# Design review of a nanobody against a PqqD family protein

The target was a PqqD family protein from Actinomycetes.

Target sequence: MYSLSKAITWNDVDDGAVILVHGTGEYLHIDSATCYAVQRLVNGSTLSQLIDELSKRYQEVTPEQLYSDYEDVLRILVGKGILEELQ

Starting nanobody, numbered sequentially along the chain: QVQLVESGGGLVQAGGSLRLSCAASGSIFGIIKAGWYRQAPGKQRELVATINSEGYIEYADSVKGRFTISRDNAKNTVYLQMNSLKPEDTAVYYCRHLLLEIGPFDSYWGQGTQVTVSS

This is the structural model for those sequences.
């Protein structure tokens, strides 16, 4: 389970979002699909549910590989202080 | 803009070795994972080996113990050492870079390099 950190500013843009991390001053751009993924996970979807949906739209890798890719994305977002893992 | 250029493919007899290289040009920021995938005719593209930004490595079961992925961050290059090659390793091998900014759906892929293993 995840929540958005309160120490960031999230700005939607045409191709995703630009995020300012307050403590470091870092700006990051993330793509639209990752924005959607974050929104779903913060609203209570599991990663498995999300990957089942996304793998219908992206078939260049297996659903298992897509799951692993998003695990790595989420780990980076937690490490940058954008997401917080609950519990 | 990033371009990936694979090299090192070719024809080799079973039991032989090849070393694939994937050089990235342009500015690269936020690499999460890089790796090698392969596709034989009529089959889906499959993972061969990946290495993430923390150094964690994953191999397909069919290549464990025979293939080794490595990277040289100073050269922005990822390598695949392929030993004990078998005819079933015949495929086009693609390099892939997953960057945070573009996400898994728009990750960079190389053009592919053919590996053919004859018996």
């Amino acid at each position: 389970m995840y929540s958005l950190s309160k120490a960031i500013t999230w700005n939607d843009v045409d191709d995703g979002a630009v995020i300012l991390v307050h403590g470091t001053g870092e700006y990051l751009h993330i793509d639209s699909a990752t924005c959607y993924a974050v929104q779903r996970l913060v609203n209570g979807s599991t990663l498995s549910q999300l990957i089942d949906e996304l793998s219908k739209r992206y078939q260049e890798v297996t659903p298992e590989q897509l799951y692993s890719d998003y695990e790595d994305v989420l780990r980076i977002l937690v490490g940058k202080g954008i997401l917080e893992e609950l519990q | 803009q990033v371009q990936l250029v694979e090299s090192g493919g070719g024809l080799v007899q079973a039991g032989g070795s090849l070393r694939l290289s994937c050089a990235a040009s342009g500015s690269i920021f936020g690499i999460i994972k890089a790796g090698w995938y392969r596709q034989a005719p009529g089959k889906q593209r499959e993972l061969v080996a990946t290495i993430n930004s923390e150094g964690y490595i994953e191999y397909a079961d069919s290549v464990k113990g025979r293939f080794t992925i490595s990277r040289d961050n100073a050269k922005n290059t990822v390598y695949l050492q392929m030993n004990s090659l078998k005819p079933e390793d015949t495929a086009v091998y693609y390099c892939r870079h997953l960057l945070l900014e573009i996400g898994p759906f728009d990750s960079y892929w190389g053009q592919g390099t053919q590996v053919t293993v004859s018996s």

All structures and binding outcomes here were computed, and none was tested by experiment.

## CDR3 across the target's helices and strand

Carrying arginine 96 to alanine and glutamate 101 to histidine in the binder's CDR3, the modeled complex appeared far less stable than the starting design, which served as the first reference. Arg96 had formed a salt bridge with target Asp69 on a helix. Glu101 had rested against target His29 and shared a backbone hydrogen bond with target Asp31 on a strand. The candidate could not be placed reliably on the target. Losing the salt bridge was a plausible cause, but the two edits were not separated.

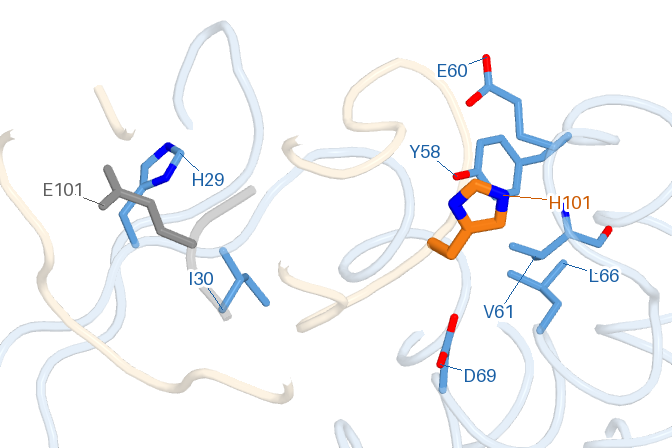
Glutamate 101 to histidine, laid onto the earlier pose, with the old side chain gray, the new one orange and target residues, including His29 and Ile30, blue. Dashes in these pictures mark polar contacts in a single prediction; the description keeps to bonds found in a majority of the models.

With proline 104 to leucine in place, the binder was predicted to underperform the reference by a wide margin. This CDR3 proline had nestled against target Asp69 and Tyr70, its backbone hydrogen bonded to target Tyr58. Leucine left no dependable binding mode, suggesting that the site needed the compact ring, the backbone shape it imposed, or both.

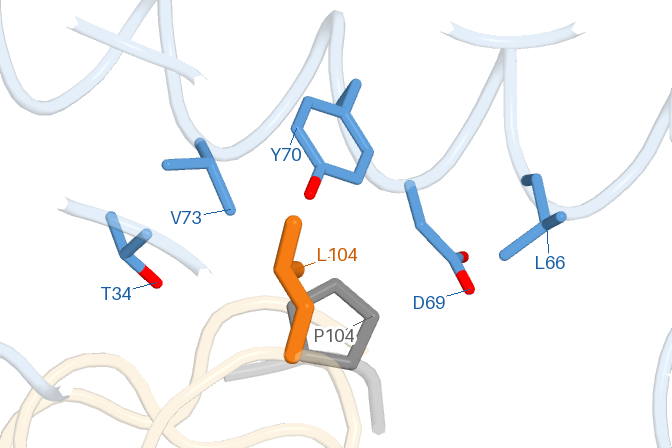
Proline 104 to leucine, with target Leu66, Asp69, Tyr70 and Val73.

For isoleucine 102 to serine, also in CDR3, the model expected binding to rise, and this candidate became the reference. Both residues only grazed target Asp31. Elsewhere, binder Arg45 lost its salt bridge to target Glu60, and binder Leu100 left target Ile30, so the contacts did not explain the gain. A polar residue may have suited a lightly engaged position beside an aspartate better than a greasy one.

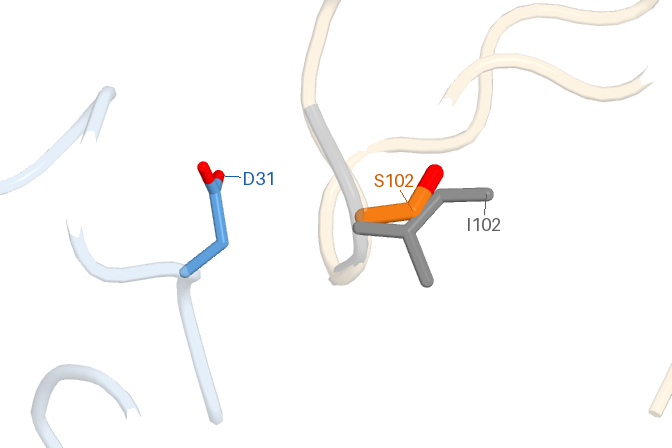
Isoleucine 102 to serine beside target Asp31.

For binding to the target, proline 104 to serine with serine 107 to threonine was predicted to be severely detrimental. In the reference CDR3, Pro104 lay against target Leu66, Asp69, Tyr70 and Val73, whereas Ser107 hardly reached target Tyr58. The candidate's placement was uncertain. Given the earlier leucine result, removal of the proline was the likelier cause, though threonine could have contributed.

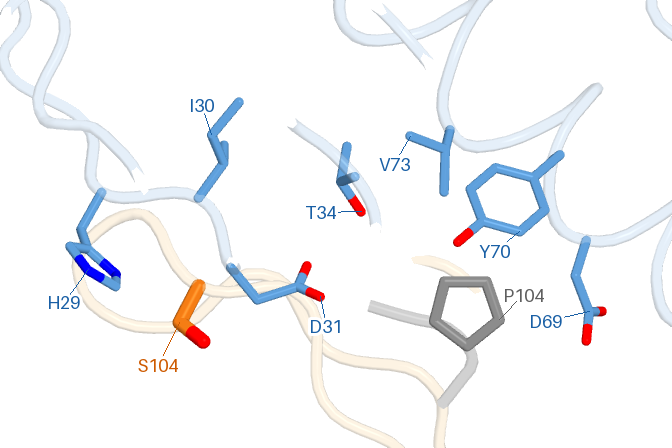
Proline 104 to serine, laid onto the earlier pose, with target Asp69, Tyr70 and Val73.

## CDR2 at the rim

With serine 53 to tyrosine applied, predicted binding was roughly maintained. The serine had only brushed target Ile76, while the larger aromatic ring settled against both Asp72 and Ile76 on the target's helix. That extra contact brought no clear advantage, and the edit was not kept.

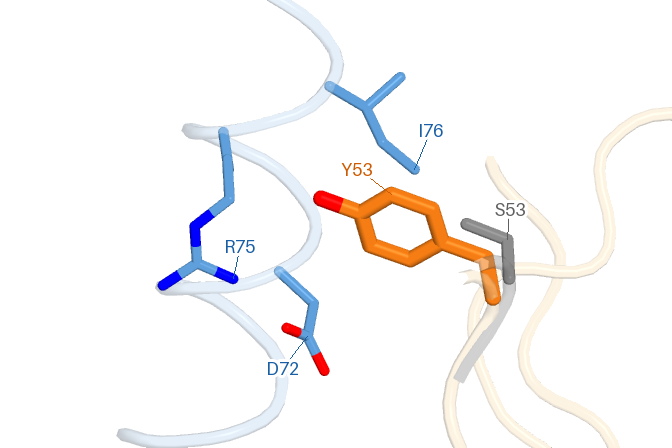
Serine 53 to tyrosine, with target Asp72, Arg75 and Ile76.

Carrying glutamate 58 to arginine, the modeled complex appeared about as stable as the reference. Binder Glu58 had no consistent partner, and arginine just reached target Ser68. Other contacts shifted in both directions: binder Tyr37 let go of target Val61 and Gln65, while binder Lys33 and Glu54 gained packing against target Asp69 and Ile76, respectively. These changes may have offset one another, and the glutamate stayed.

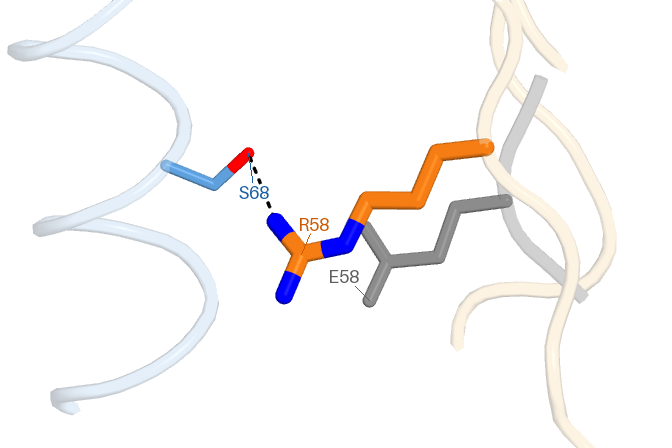
Glutamate 58 to arginine near target Ser68.

## CDR3 along the target's strand

With glycine 103 to leucine and phenylalanine 105 to tryptophan in place, the binder was predicted to fall far short of the reference. The Gly103 backbone had hydrogen bonded to target Asp31, and Phe105 had occupied a hydrophobic patch of target Ala33, Leu54, Tyr58 and Leu66. No trustworthy arrangement emerged for the candidate. Added bulk on either side of binder Pro104 may have kept the loop from seating, but neither edit was tested alone.

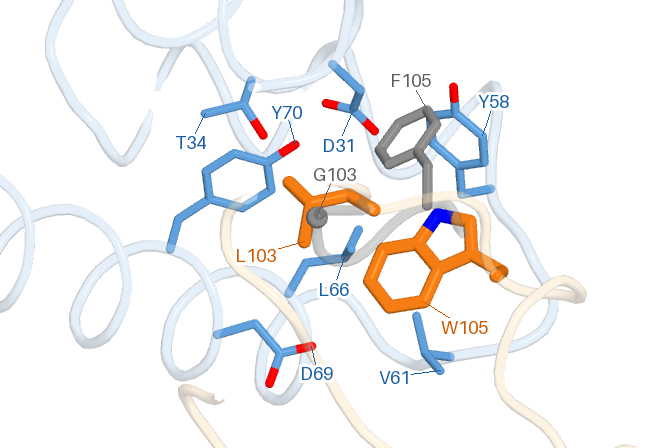
Glycine 103 to leucine and phenylalanine 105 to tryptophan, with target Asp31, Tyr58 and Leu66.

For glutamate 58 to valine in CDR2 with glutamate 101 to glycine in CDR3, the model expected binding to fall sharply. Position 58 still had no lasting contact, and Gly101 retained the backbone hydrogen bond to target Asp31 but lost the packing against target His29. Binder Pro104 also slipped off target Val73, although binder Leu100 reached target Leu28 and the Gly103 backbone bonded to target Thr34. Glycine may have loosened the loop, though a cost from valine could not be excluded.

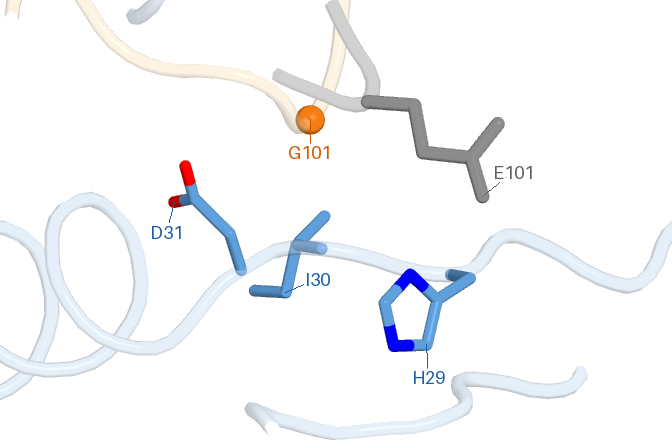
Glutamate 101 to glycine, with target His29, Ile30 and Asp31.

For binding to the target, arginine 96 to glutamate with glutamate 101 to leucine was computed to be strongly detrimental. The original residues had engaged target Asp69 and the target's strand, respectively, and their replacements gave no reliable complex. Putting an acid where arginine had paired with an aspartate probably turned attraction into repulsion, although the leucine's share remained unknown.

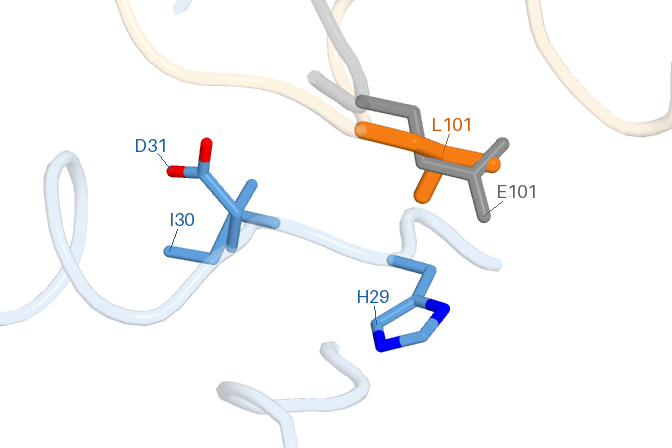
Glutamate 101 to leucine, with target His29, Ile30 and Asp31.

## CDR1 and the neighboring loops

With isoleucine 32 to valine in CDR1 and phenylalanine 105 to proline in CDR3 applied, predicted binding was enhanced, and both edits entered the reference. Val32 kept the isoleucine's contacts with target Asp72, Val73 and Ile76. Pro105 gave up target Ala33, Leu54 and Leu66, stayed against target Tyr58 and gained target Tyr70. Nearby, binder Arg96 reached target Val61, binder Leu100 reached target Leu28, and the Gly103 backbone bonded to target Thr34. Proline packs well against aromatic rings and may have stiffened the loop in a useful shape, but the credit belonged to the pair.

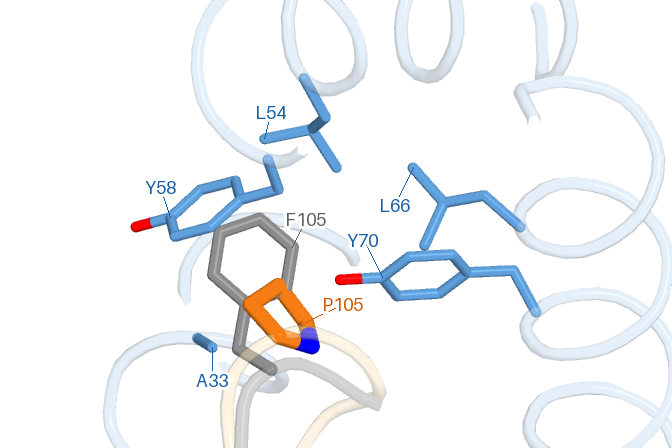
Phenylalanine 105 to proline among target Ala33, Leu54, Tyr58, Leu66 and Tyr70.

Carrying glycine 30 to aspartate and isoleucine 31 to valine in CDR1, the modeled complex appeared more stable than the reference and replaced it. Neither original residue had a persistent target contact, and Val31 made none either. Asp30 sat near the like charge of target Glu26, and the backbone bond from binder Gly103 to target Thr34 disappeared. These contacts did not account for the improvement.

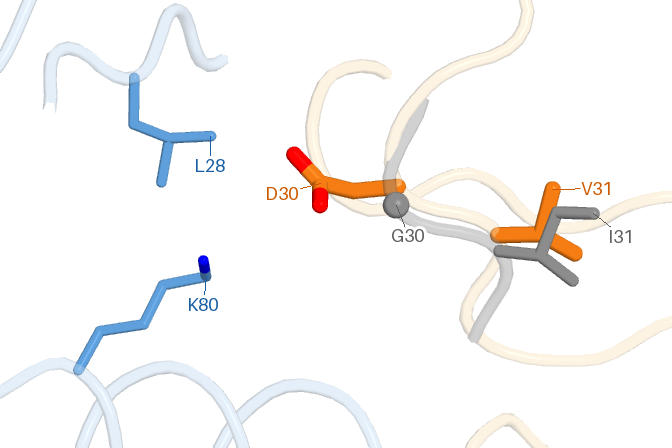
Glycine 30 to aspartate and isoleucine 31 to valine, with target Leu28 and Lys80.

With glutamate 58 to lysine in CDR2 and aspartate 106 to glycine in CDR3 in place, the binder was predicted to underperform the reference. Lys58 only skimmed target Ser68, while Gly106 removed a negative charge from beside target Asp31. Among other shifts, the binder lost packing from Tyr37 to target Val61 and from Leu100 to target Leu28 and Ile76, but gained a backbone bond from Pro104 to target Tyr70. Any relief of repulsion was apparently outweighed.

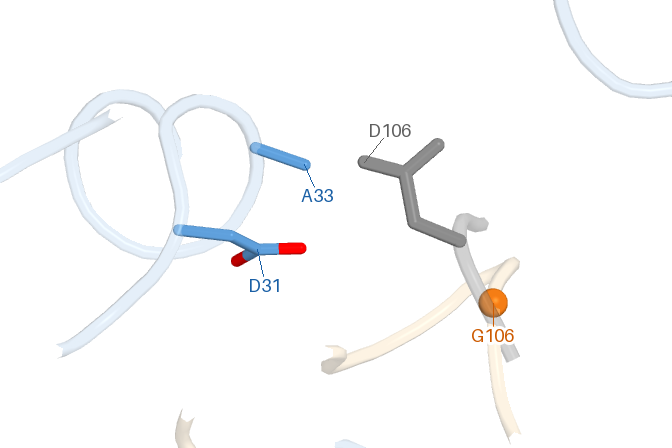
Aspartate 106 to glycine, with target Asp31 and Ala33.

For phenylalanine 29 to serine in CDR1 with tyrosine 56 to threonine in CDR2, the model expected binding to hold. Neither position engaged the target steadily before or after, which probably explained why both aromatic rings were dispensable. The backbone of binder Pro104 gained a hydrogen bond to target Tyr70 without evident benefit, and the reference stood.

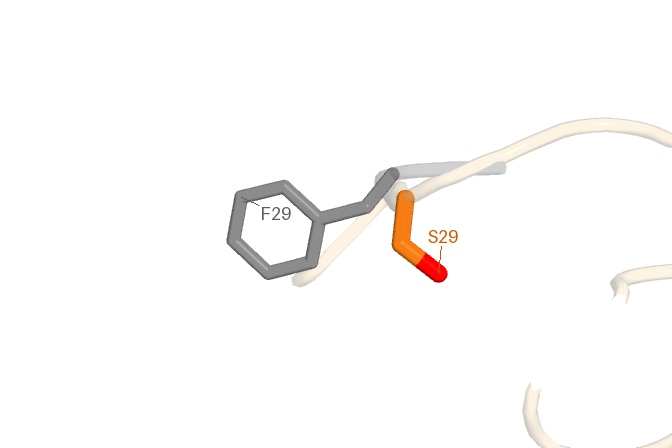
Phenylalanine 29 to serine, with no target residue near enough to be drawn.

## The base and middle of CDR3

For binding to the target, arginine 96 to glutamine with leucine 98 to proline was predicted to be highly detrimental. Both original residues had met target Asp69, arginine through its salt bridge and leucine through packing. The candidate found no well-defined position on the target. Glutamine lacked the charge, and proline could have distorted the loop's base, so either edit might have been responsible.

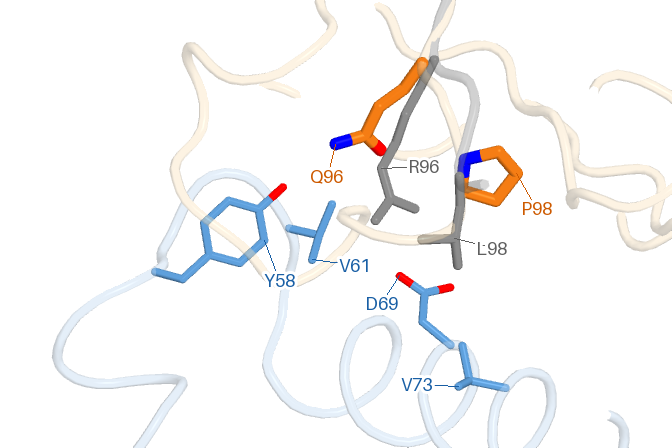
Arginine 96 to glutamine and leucine 98 to proline, laid onto the earlier pose, with target Val61, Asp69 and Val73.

With serine 107 to tryptophan applied, predicted binding was greatly reduced. The serine had made only glancing contact with target Tyr58, whereas tryptophan pressed against target Asp69. In the binder's framework, Tyr37 lost target Val61 and Trp109 lost its hydrogen bond to target Glu60. Binder Leu100 also left target Leu28. The large ring may have crowded the salt bridges around target Asp69 and shifted the binder.

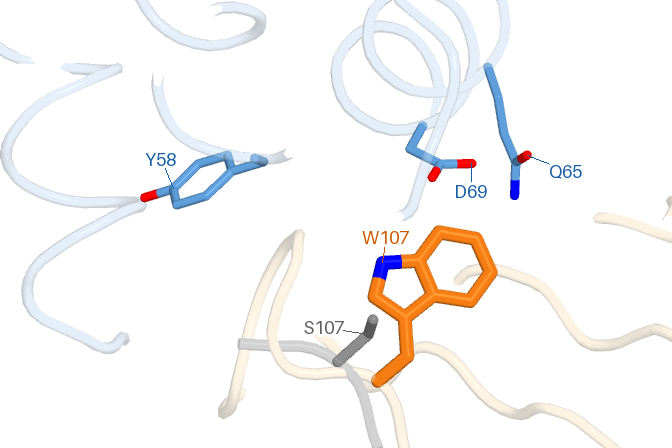
Serine 107 to tryptophan, with target Tyr58, Gln65 and Asp69.

Carrying leucine 98 to methionine and glycine 103 to arginine, the modeled complex appeared far less stable than the reference. Met98 preserved the packing against target Asp69. Where glycine had lightly touched target Asp31 and Thr34, Arg103 made a backbone bond to Asp31 and lay against target Ala33 and Tyr58. However, binder Glu101 lost its backbone bond to target Asp31, and binder Glu54 lost a salt bridge to target Arg75. As with the earlier leucine, a large residue at 103 may have displaced the loop, though neither replacement was isolated.

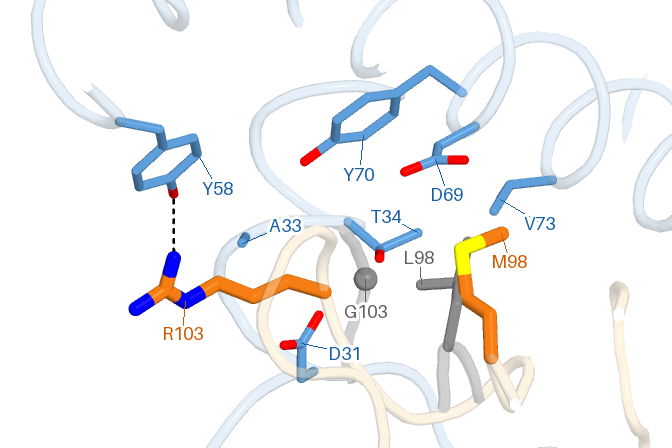
Leucine 98 to methionine and glycine 103 to arginine, with target Asp31, Ala33, Tyr58 and Asp69.

With serine 102 to histidine in place, the binder was predicted to roughly match the reference. Serine had grazed target Asp31 and Thr34, and histidine grazed only Asp31. Binder Glu101 gained packing against target His29, while binder Pro104 lost target Val73. The position seemed to tolerate another polar, largely uncharged residue, but serine was retained.

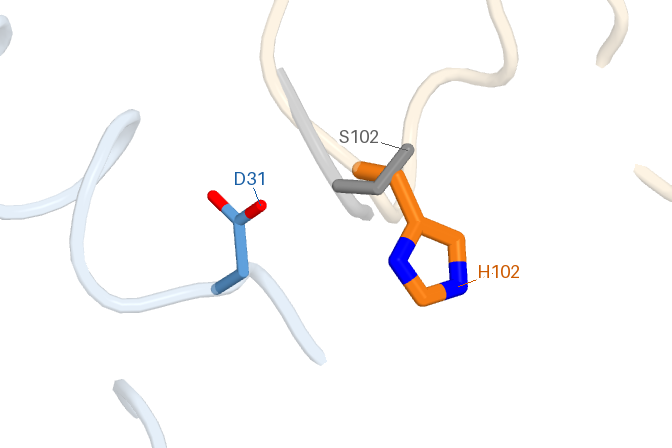
Serine 102 to histidine beside target Asp31.

For aspartate 106 to glycine alone, the model expected binding to rise, and the candidate became the reference. Glycine made no steady contact, but removing the aspartate probably relieved repulsion from target Asp31. Binder Glu101 also gained a hydrogen bond and packing with target His29. The same edit had fared worse against the same reference when paired with glutamate 58 to lysine, which pointed to the lysine, alone or in combination, as the earlier liability.

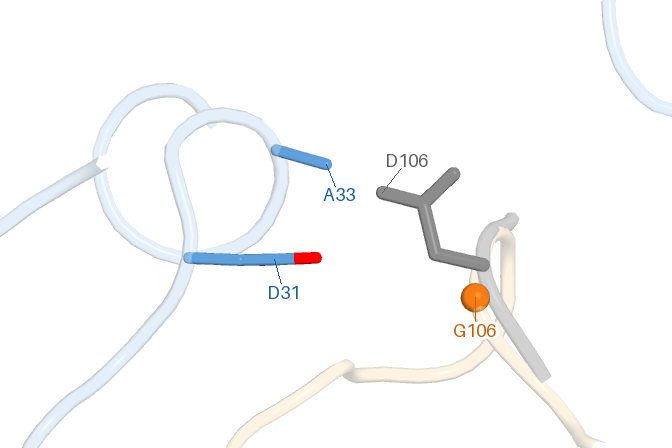
Aspartate 106 to glycine near target Asp31 and Ala33.

For binding to the target, serine 102 to arginine was predicted to be detrimental. Despite its opposite charge, arginine formed no salt bridge with target Asp31 and, like serine, scarcely touched it. The backbone of binder Gly103 gained a bond to that aspartate, but binder Glu101 lost its hydrogen bond to target His29, and binder Leu100 left target Val73. The long side chain may have unsettled its neighbors.

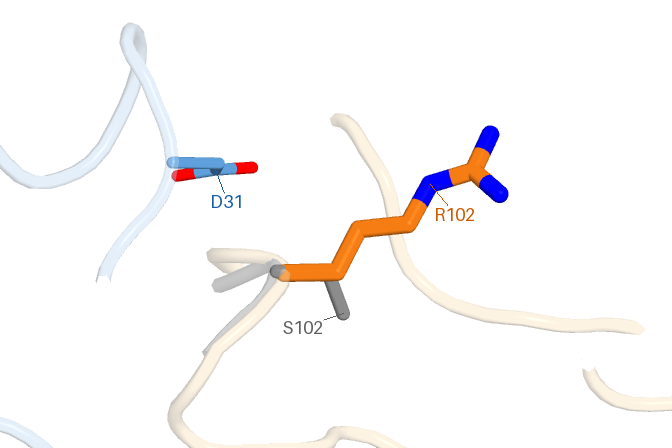
Serine 102 to arginine beside target Asp31.

## The interface as a whole

The best design combined glycine 30 to aspartate, isoleucine 31 to valine, isoleucine 32 to valine, isoleucine 102 to serine, phenylalanine 105 to proline and aspartate 106 to glycine. It was predicted to bind far better than the starting nanobody, and its interface was modeled with confidence.

Final sequence: QVQLVESGGGLVQAGGSLRLSCAASGSIFDVVKAGWYRQAPGKQRELVATINSEGYIEYADSVKGRFTISRDNAKNTVYLQMNSLKPEDTAVYYCRHLLLESGPPGSYWGQGTQVTVSS

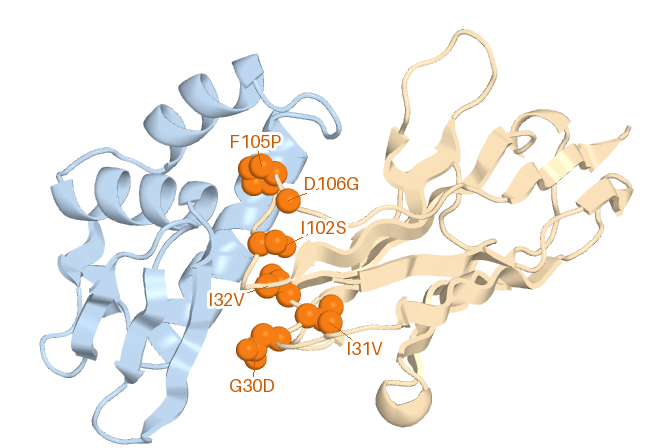
The whole final complex, with the target pale blue, the binder pale orange and side chains that differ from the start as orange spheres.

The predictions favored positive charge directed at the target's acidic helix. Binder Lys33 paired with target Asp69 and Asp72, and binder Arg96 with Asp69. Every candidate lacking Arg96 fared far worse, although each carried a second edit. Aliphatic side chains covered the adjoining surface, with binder Val32 and Leu100 against target Val73 and Ile76, and binder Leu98 against target Asp69. The framework aromatics Tyr37 and Trp109 covered target Val61. In the final model, binder Asp30 also formed a salt bridge with target Lys80, a possible benefit of that acid.

Within CDR3, the predictions favored a compact loop: Glu101 along target His29 and Asp31, glycine at 103, and prolines at 104 and 105 around target Tyr70, with the evidence clearest for Pro104. They preferred an uncharged polar residue at 102 and glycine over an acid at 106. They argued against replacing Arg96 or Pro104, against arginine at 102, and against bulk at 107 and probably 103. None of the edits tried in CDR2 brought a predicted gain, and enlarging a side chain to touch more of the target was not enough to improve a candidate.